User: The target is a DUF2642 domain-containing protein from an unclassified Paenibacillus, possibly just one domain of it: MSIISNGNQILPGTAIYSLLKRHIGSIIYITTSTGNEEGQLMAFNANFLTITTTALETKYVLTAELVSFTFRS

The starting binder is a nanobody, numbered sequentially along its chain: QVQLVETGGGLVQAGGSLRLSCAASGNTFGIEVMGWYRQAPGKQRELVAAIRRDGSPTYADSVQGRFTISRDNAKNAVYLQMNSLTPEDTAVYFCNALQEDPYDPSSLTPYWGQGTQVTVSS

Modelled complex:
Amino acid sequence: MSIISNGNQILPGTAIYSLLKRHIGSIIYITTSTGNEEGQLMAFNANFLTITTTALETKYVLTAELVSFTFRS
Amino acid sequence: QVQLVETGGGLVQAGGSLRLSCAASGNTFGIEVMGWYRQAPGKQRELVAAIRRDGSPTYADSVQGRFTISRDNAKNAVYLQMNSLTPEDTAVYFCNALQEDPYDPSSLTPYWGQGTQVTVSS
């Protein structure tokens, strides 16, 4: 399932916030304006997502750079 | 504070099976994900399998079809059944748990076990 973010912040009470919260800890596949990212969704706030890549690197993906993302089970 | 204890590692011949177990103790409320990583000599630690509280598993491509992860939420335990083992599976296997932050449920805190050696001889 893929979701296009509308706006620069992920705020409580929005559908995108609820979606990310339901899938915290899942592998997320992210398309940004500059490329693709893949990793375990560790955290998020209004301004960025935190993922751990398969190589155990922490990456911060700015919400302003999100184009789409999907979760695979 | 979460402590993770692995058991079940050892020496096995190629084609054999092992079952790893890991139990979490301490403040275990909110453990959302449990799983296994491995690190072979000279290589980076890598994800093997993870399983969410709802039972949804994820596997690395290299183990898909051979390994099965499961968990017992009441015991805060995770298990890895490893079948059809090859020498390429030789590594230290680390239990991992991701716990919801009590002050921020949109954030997970990772905990790691000490690791258990799995050695697959040809």
């Amino acid at each position: 399932m893929s979701i296009i973010s509308n706006g620069n912040q992920i705020l409580p009470g929005t559908a995108i916030y609820s979606l990310l919260k339901r899938h915290i800890g899942s592998i997320i596949y992210i398309t940004t304006s500059t490329g693709n990212e893949e990793g375990q969704l560790m955290a998020f706030n209004a301004n960025f997502l935190t993922i751990t890549t398969t190589a155990l690197e922490t990456k911060y993906v700015l919400t302003a750079e999100l184009v789409s993302f999907t979760f695979r089970s | 504070q979460v402590q993770l204890v692995e058991t079940g590692g050892g020496l096995v011949q190629a084609g054999g099976s092992l079952r790893l177990s890991c139990a979490a103790s301490g403040n275990t409320f909110g453990i959302e994900v449990m799983g296994w990583y491995r690190q072979a000599p000279g290589k980076q630690r890598e994800l093997v399998a993870a399983i969410r509280r709802d039972g949804s598993p994820t596997y690395a491509d290299s183990v898909q079809g051979r390994f099965t992860i499961s968990r017992d939420n009441a015991k805060n335990a995770v298990y890895l059944q490893m079948n059809s083992l090859t020498p390429e599976d030789t590594a230290v296997y680390f239990c991992n748990a991701l716990q919801e932050d009590p002050y921020d449920p949109s954030s997970l805190t990772p905990y790691w076990g000490q690791g258990t050696q799995v050695t697959v001889s040809s």

Where do they meet?

Advisor: The nanobody's CDR3 runs along the target strand carrying Gln40, Met42 and Phe44, beside a helix bearing Tyr17 and Lys21. CDR2 reaches the target's Arg22 to Ser26, while framework residues meet its Gln40 and Leu56. All structures and binding effects here are predictions and may be mistaken.

User: The first step swaps the nanobody's Thr58 to Ala, Leu98 to Ile and Ser106 to Tyr. Thr58 grazes target Ile27, Leu98 rests on Gln40 and Met42, and Ser106 lies against Phe44, hydrogen-bonding to its backbone. What happens?

Advisor: Predicted binding is much weaker, with no reliable placement of the nanobody. Reshaping two CDR3 contacts may spoil the fit, but no single swap can be blamed.

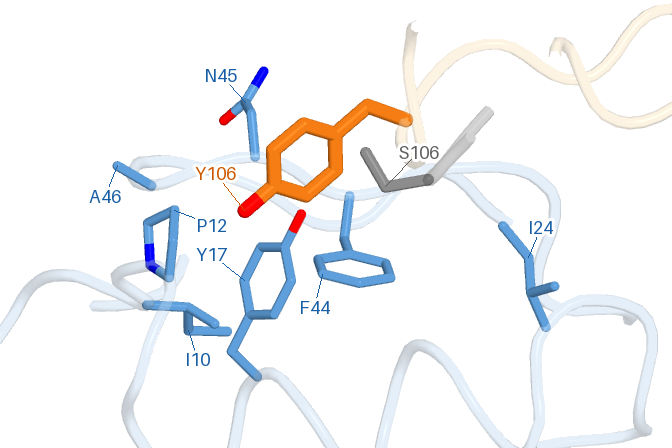
Ser106 to Tyr, overlaid on the earlier pose near target Tyr17 and Phe44, with the old side chain gray, the new one orange and target residues blue. In every panel, a dashed line is a polar contact in that particular model; the discussion ignores those that don't recur across predictions.

User: What about Ser107 to Asp alone? The serine only brushes the target's Ile24, Met42 and Ala43.

Advisor: It underperforms in silico, and the pose becomes uncertain. Those neighbors are nonpolar, so a carboxylate probably finds little to replace the water it sheds.

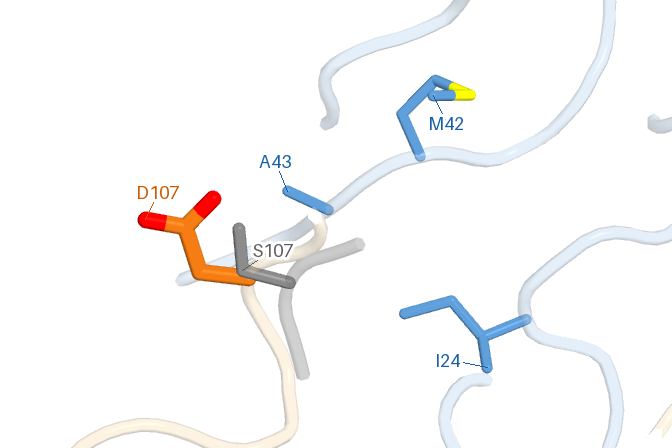
Ser107 to Asp beside target Ile24, Met42 and Ala43.

User: Next come Val33 to Tyr, Arg52 to Tyr and Ser106 to Leu. Val33 sits on target Gly25, and Ser106 pairs with Phe44. Arg52 leans on His23 and hydrogen-bonds to Ser26 and the backbone of Arg22 and Ile24.

Advisor: The set is predicted to be highly damaging, leaving no trustworthy pose. Tyrosine may crowd position 33, and at 52 it cannot reproduce arginine's spread of hydrogen-bond donors. The leucine's own effect is hidden.

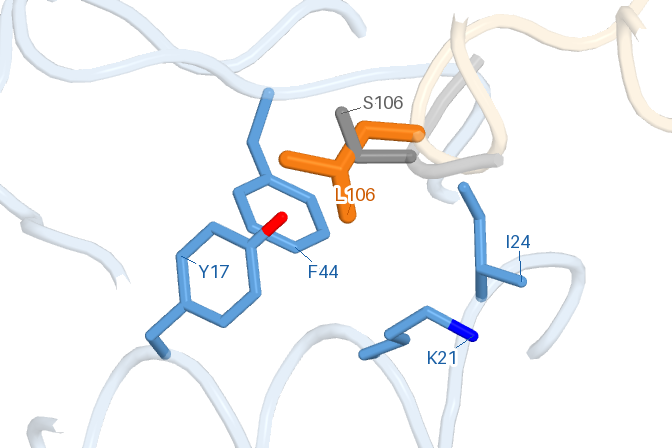
Ser106 to Leu, overlaid on the earlier pose near target Tyr17, Lys21 and Phe44.

User: And Leu108 to Gly? The leucine nestles against target Ile24 and Met42, sharing a backbone hydrogen bond with Met42.

Advisor: The modelled interaction gets far weaker, without a dependable pose. Glycine likely leaves this hydrophobic patch uncovered and loosens the backbone that pairs with the target strand.

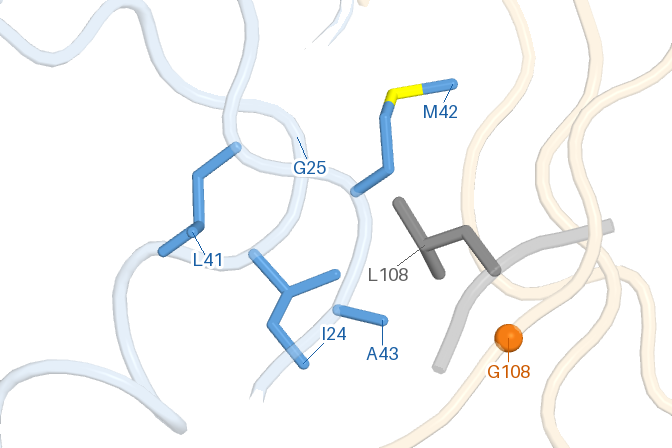
Leu108 to Gly near target Ile24, Gly25 and Met42.

User: Suppose we swap Pro57 to Thr, Pro105 to Glu and Ser106 to Gly. Pro57 skims target Ser73, Pro105 skims Lys21 and Ile24, and Ser106 bonds to Phe44.

Advisor: That is predicted to be strongly deleterious, and no clear binding mode emerges. Losing the side chain at 106 along with both prolines might leave the loops too mobile.

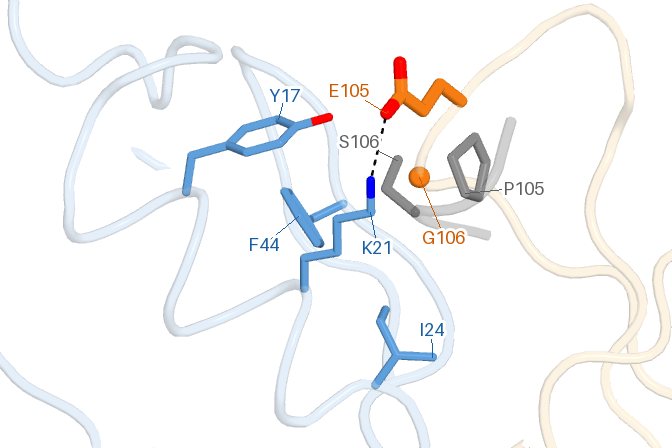
Ser106 to Gly and Pro105 to Glu near target Lys21, Ile24 and Phe44.

User: How does Thr58 to Tyr fare? This CDR2 threonine hardly reaches target Ile27.

Advisor: It outperforms the starting design in silico and becomes the current lead. Tyr58 lies against the target's Ile27 and Arg72. The ring probably spans a gap that threonine cannot, offering a broad face to both side chains.

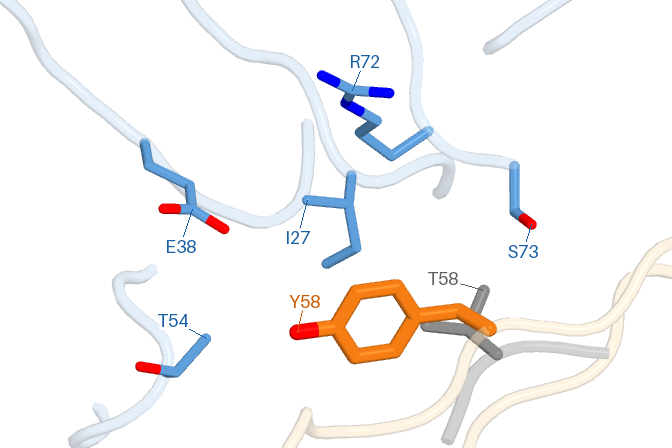
Thr58 to Tyr near target Ile27, Glu38 and Arg72.

User: From there, take Arg52 to Glu, Tyr58 to Asp and Ser106 to Gly. Arg52 keeps its bonds and now also touches target Ser73, Tyr58 covers Ile27 and Arg72, and Ser106 holds Phe44.

Advisor: Predicted binding is far weaker, with no credible pose. Glutamate cannot donate hydrogen bonds to backbone carbonyls and aspartate lacks the ring, so several contacts probably go together.

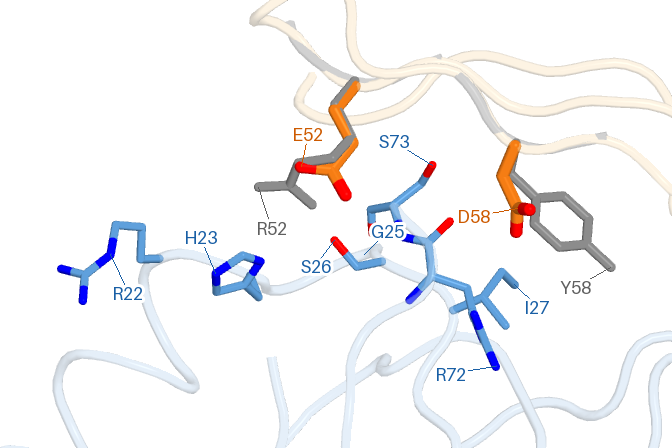
Arg52 to Glu and Tyr58 to Asp, overlaid on the earlier pose near target Arg22, Ser26, Ile27 and Arg72.

User: What of Arg52 to Gln, Ser56 to Gly and Leu98 to Tyr? Arg52 bonds to the target's Arg22, Ile24 and Ser26, Ser56 grazes Ser73, and Leu98 meets Gln40 and Met42.

Advisor: This step underperforms badly in silico, and the placement is unresolved. Glutamine may fall short of arginine's partners, or tyrosine may overfill the space at 98.

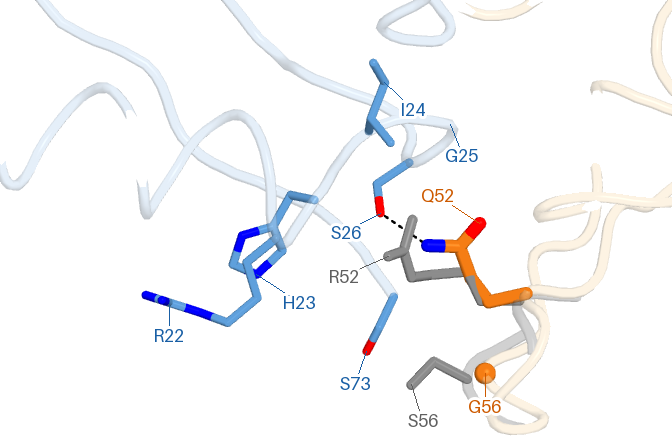
Arg52 to Gln and Ser56 to Gly near target Arg22, Ser26 and Ser73.

User: Now Ser56 to Tyr, Ser106 to Asp and Ser107 to Asp. Ser106 bonds to target Phe44, while Ser56 just brushes Ser73 and Ser107 brushes Ile24, Met42 and Ala43.

Advisor: The modelled interaction gets much weaker. Tyr56 hydrogen-bonds to target Ser73, Asp107 meets Ala43, and Asp106 gains a hydrogen bond to Tyr17 and a salt bridge to Lys21. However, the backbone pairing with Phe44 disappears, and Arg52 lets go of Arg22, His23 and Ile24. The new polar contacts apparently cannot repay those losses.

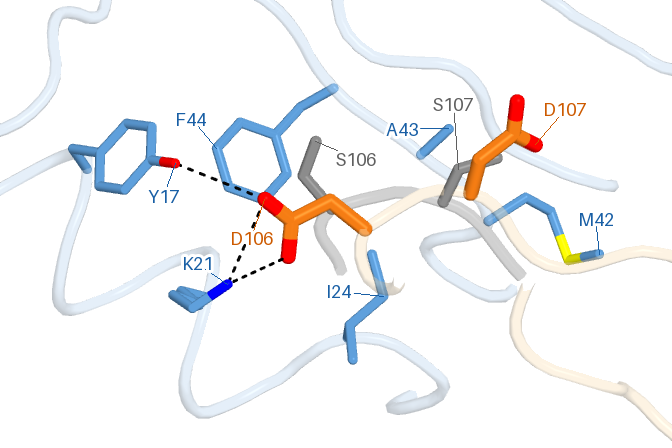
Ser106 to Asp and Ser107 to Asp near target Tyr17, Lys21, Ala43 and Phe44.

User: Consider Val33 to Thr with Pro105 to Trp. In the current lead, they rest on target Gly25 and Lys21, respectively.

Advisor: The pair is predicted to be very damaging. Thr33 hydrogen-bonds to the target's Gly25 backbone, but Trp105 only skims Lys21 and Ile24. Arg52 shifts from His23 and Ile24 toward Ser26, and Ser106 loses a hydrogen bond to Phe44. The bulky indole may disturb the loop while adding little contact.

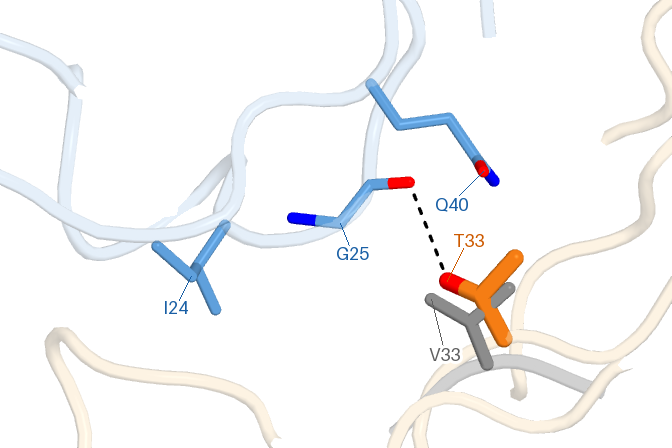
Val33 to Thr near target Ile24, Gly25 and Gln40.

User: And Arg52 to Thr with Ser107 to Ala? Arg52 reaches target Arg22 to Ser26 and Ser73, while Ser107 is loosely near Ile24, Met42 and Ala43.

Advisor: Predicted binding is weaker. Ala107 settles on target Ala43, but Thr52 scarcely reaches Ser26, probably being too short for arginine's network. The nanobody's Leu98 also slips off Gln40, and Leu108 loses its packing against Met42.

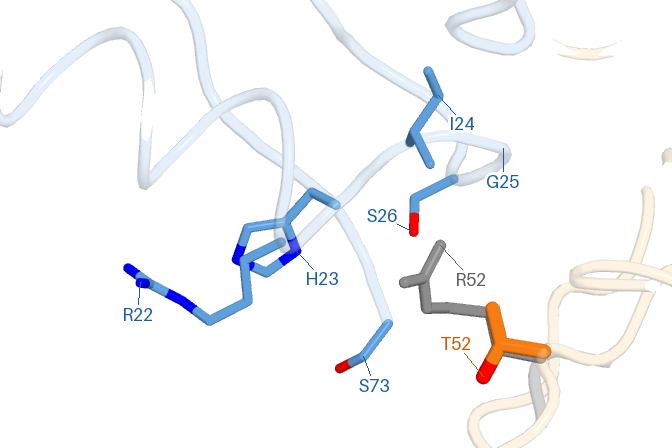
Arg52 to Thr near target Arg22, Ile24, Ser26 and Ser73.

User: What about Val33 to His and Pro57 to His? The valine sits on target Gly25, and the proline grazes Ser73.

Advisor: Together they are predicted to be severely deleterious, with no settled pose. A ring may not fit so near the target backbone, though losing the proline could also reshape CDR2.

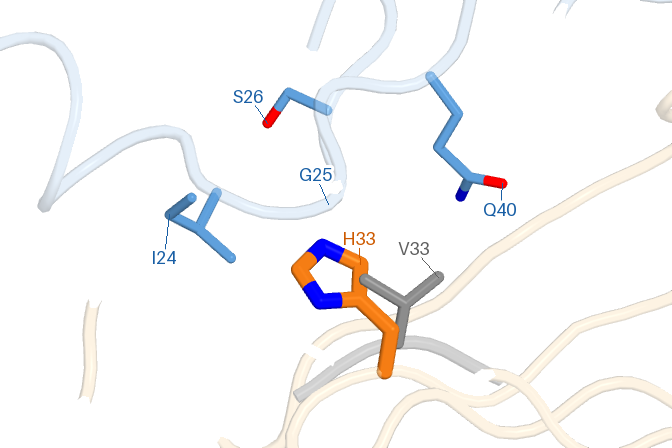
Val33 to His near target Gly25, Ser26 and Gln40.

User: Then Glu32 to Asp and Ser106 to Met? Glu32 brushes target Ile24, and Ser106 bonds to Phe44.

Advisor: The variant underperforms in silico. Asp32 still only brushes Ile24, while Met106 touches target Tyr17, Lys21 and Phe44 and keeps the backbone pairing. Arg52 loses His23 and Pro105 loses Lys21, but the contacts offer no clear explanation.

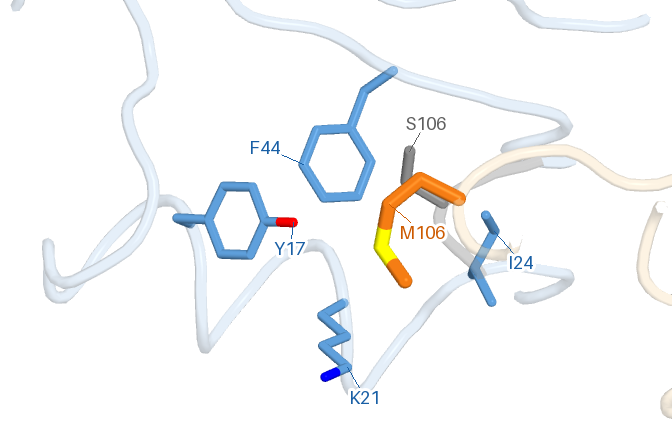
Ser106 to Met among target Tyr17, Lys21 and Phe44.

User: Take Val33 to Ala, Ser56 to Arg and Ser106 to Leu. The old residues lie on target Gly25, skim Ser73 and pair with Phe44, respectively.

Advisor: This combination is predicted to be advantageous and becomes the current lead, with Tyr58 retained. Leu106 fits against target Tyr17, Lys21 and Phe44, preserving the backbone pairing. Arg56 rests on Ser73, and Ala33 only grazes Gly25 and Gln40. Arg52 trades His23 and Ile24 for closer contact with Ser26, and Pro105 leaves Lys21.

Leucine plausibly suits the aromatic rings and lysine's hydrocarbon stem. Still, methionine makes similar contacts, and leucine also appears in an earlier losing set, so the accompanying swaps may matter as much.

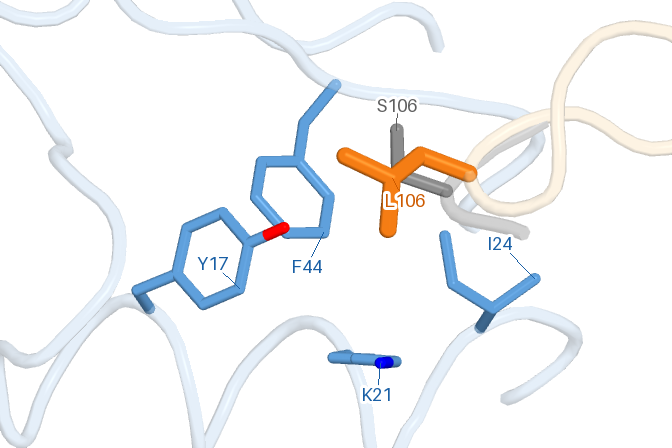
Ser106 to Leu among target Tyr17, Lys21 and Phe44.

User: What about Pro105 to Gly and Leu108 to Val? Pro105 now has no lasting contact, while Leu108 covers target Ile24 and Met42 and bonds to the Met42 backbone.

Advisor: The modelled interaction gets stronger, making this the current lead. Val108 keeps those contacts and adds target Gly25, while Gly105 skims Lys21 and Ile24. Leu98 also reaches Gly25, and Arg52 gains packing and a backbone hydrogen bond at Ser73. Compact, strand-favoring valine may let CDR3 sit closer, or glycine may relax the loop; their shares cannot be separated.

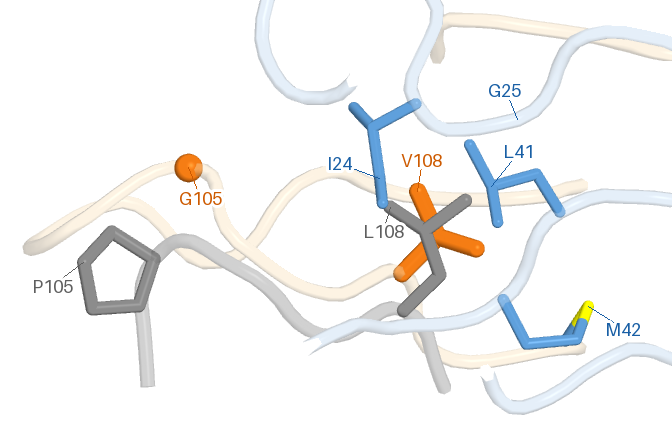
Leu108 to Val and Pro105 to Gly near target Ile24, Gly25 and Met42.

User: And Leu98 to His, Gly105 to Thr and Ser107 to Tyr? Leu98 contacts target Gly25, Gln40 and Met42, Gly105 grazes Lys21 and Ile24, and Ser107 now rests on Ala43.

Advisor: Predicted binding is much weaker, and no convincing pose remains. Polar histidine may suit the Met42 patch poorly, and larger residues at 105 and 107 could crowd the loop.

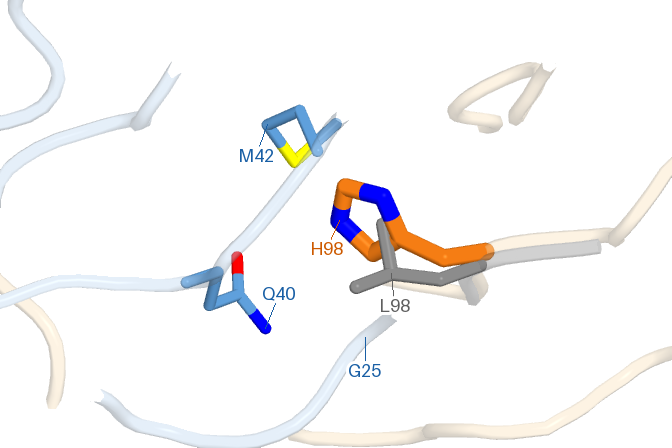
Leu98 to His, overlaid on the earlier pose near target Gly25, Gln40 and Met42.

User: Which design is best overall?

Advisor: The one carrying Ala33, Arg56, Tyr58, Gly105, Leu106 and Val108. It far outperforms the start in silico, with a confidently modelled interface: QVQLVETGGGLVQAGGSLRLSCAASGNTFGIEAMGWYRQAPGKQRELVAAIRRDGRPYYADSVQGRFTISRDNAKNAVYLQMNSLTPEDTAVYFCNALQEDPYDGLSVTPYWGQGTQVTVSS

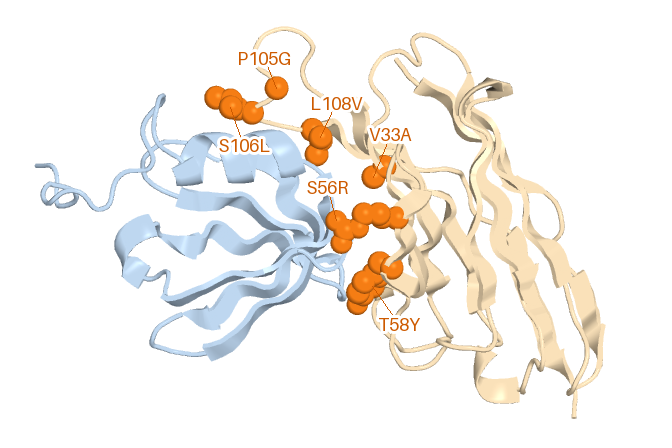
The final complex, with the target pale blue, the nanobody pale orange and side chains that differ from the start as orange spheres.

User: So what does this target want from a binder?

Advisor: The predictions favor a CDR3 that pairs its backbone with target Phe44 and Met42, through positions 106 and 108, and covers the nearby nonpolar surface. That means leucine at 106, valine or leucine at 108, and Leu98 and Pro110 against Met42. Small residues appear to suit 33, 105 and 107.

In CDR2, they favor Arg52 hydrogen-bonding to the target's Arg22, Ser26 and Ser73, with Arg56 alongside. Tyr58 covers Ile27 and Arg72, hydrogen-bonds to Glu38 in the final model, and is the only gain traced to a single swap. In the framework, left unvaried, Tyr37 bonds to target Gln40 and joins Arg45 and Trp112 around Leu56, while Leu47 pairs with the Thr54 backbone.

The clearest things to avoid are glycine at 108 and aspartate at 107. Replacing Arg52 or Leu98, or putting a ring at 33, also fares poorly in the predictions, though always alongside other swaps.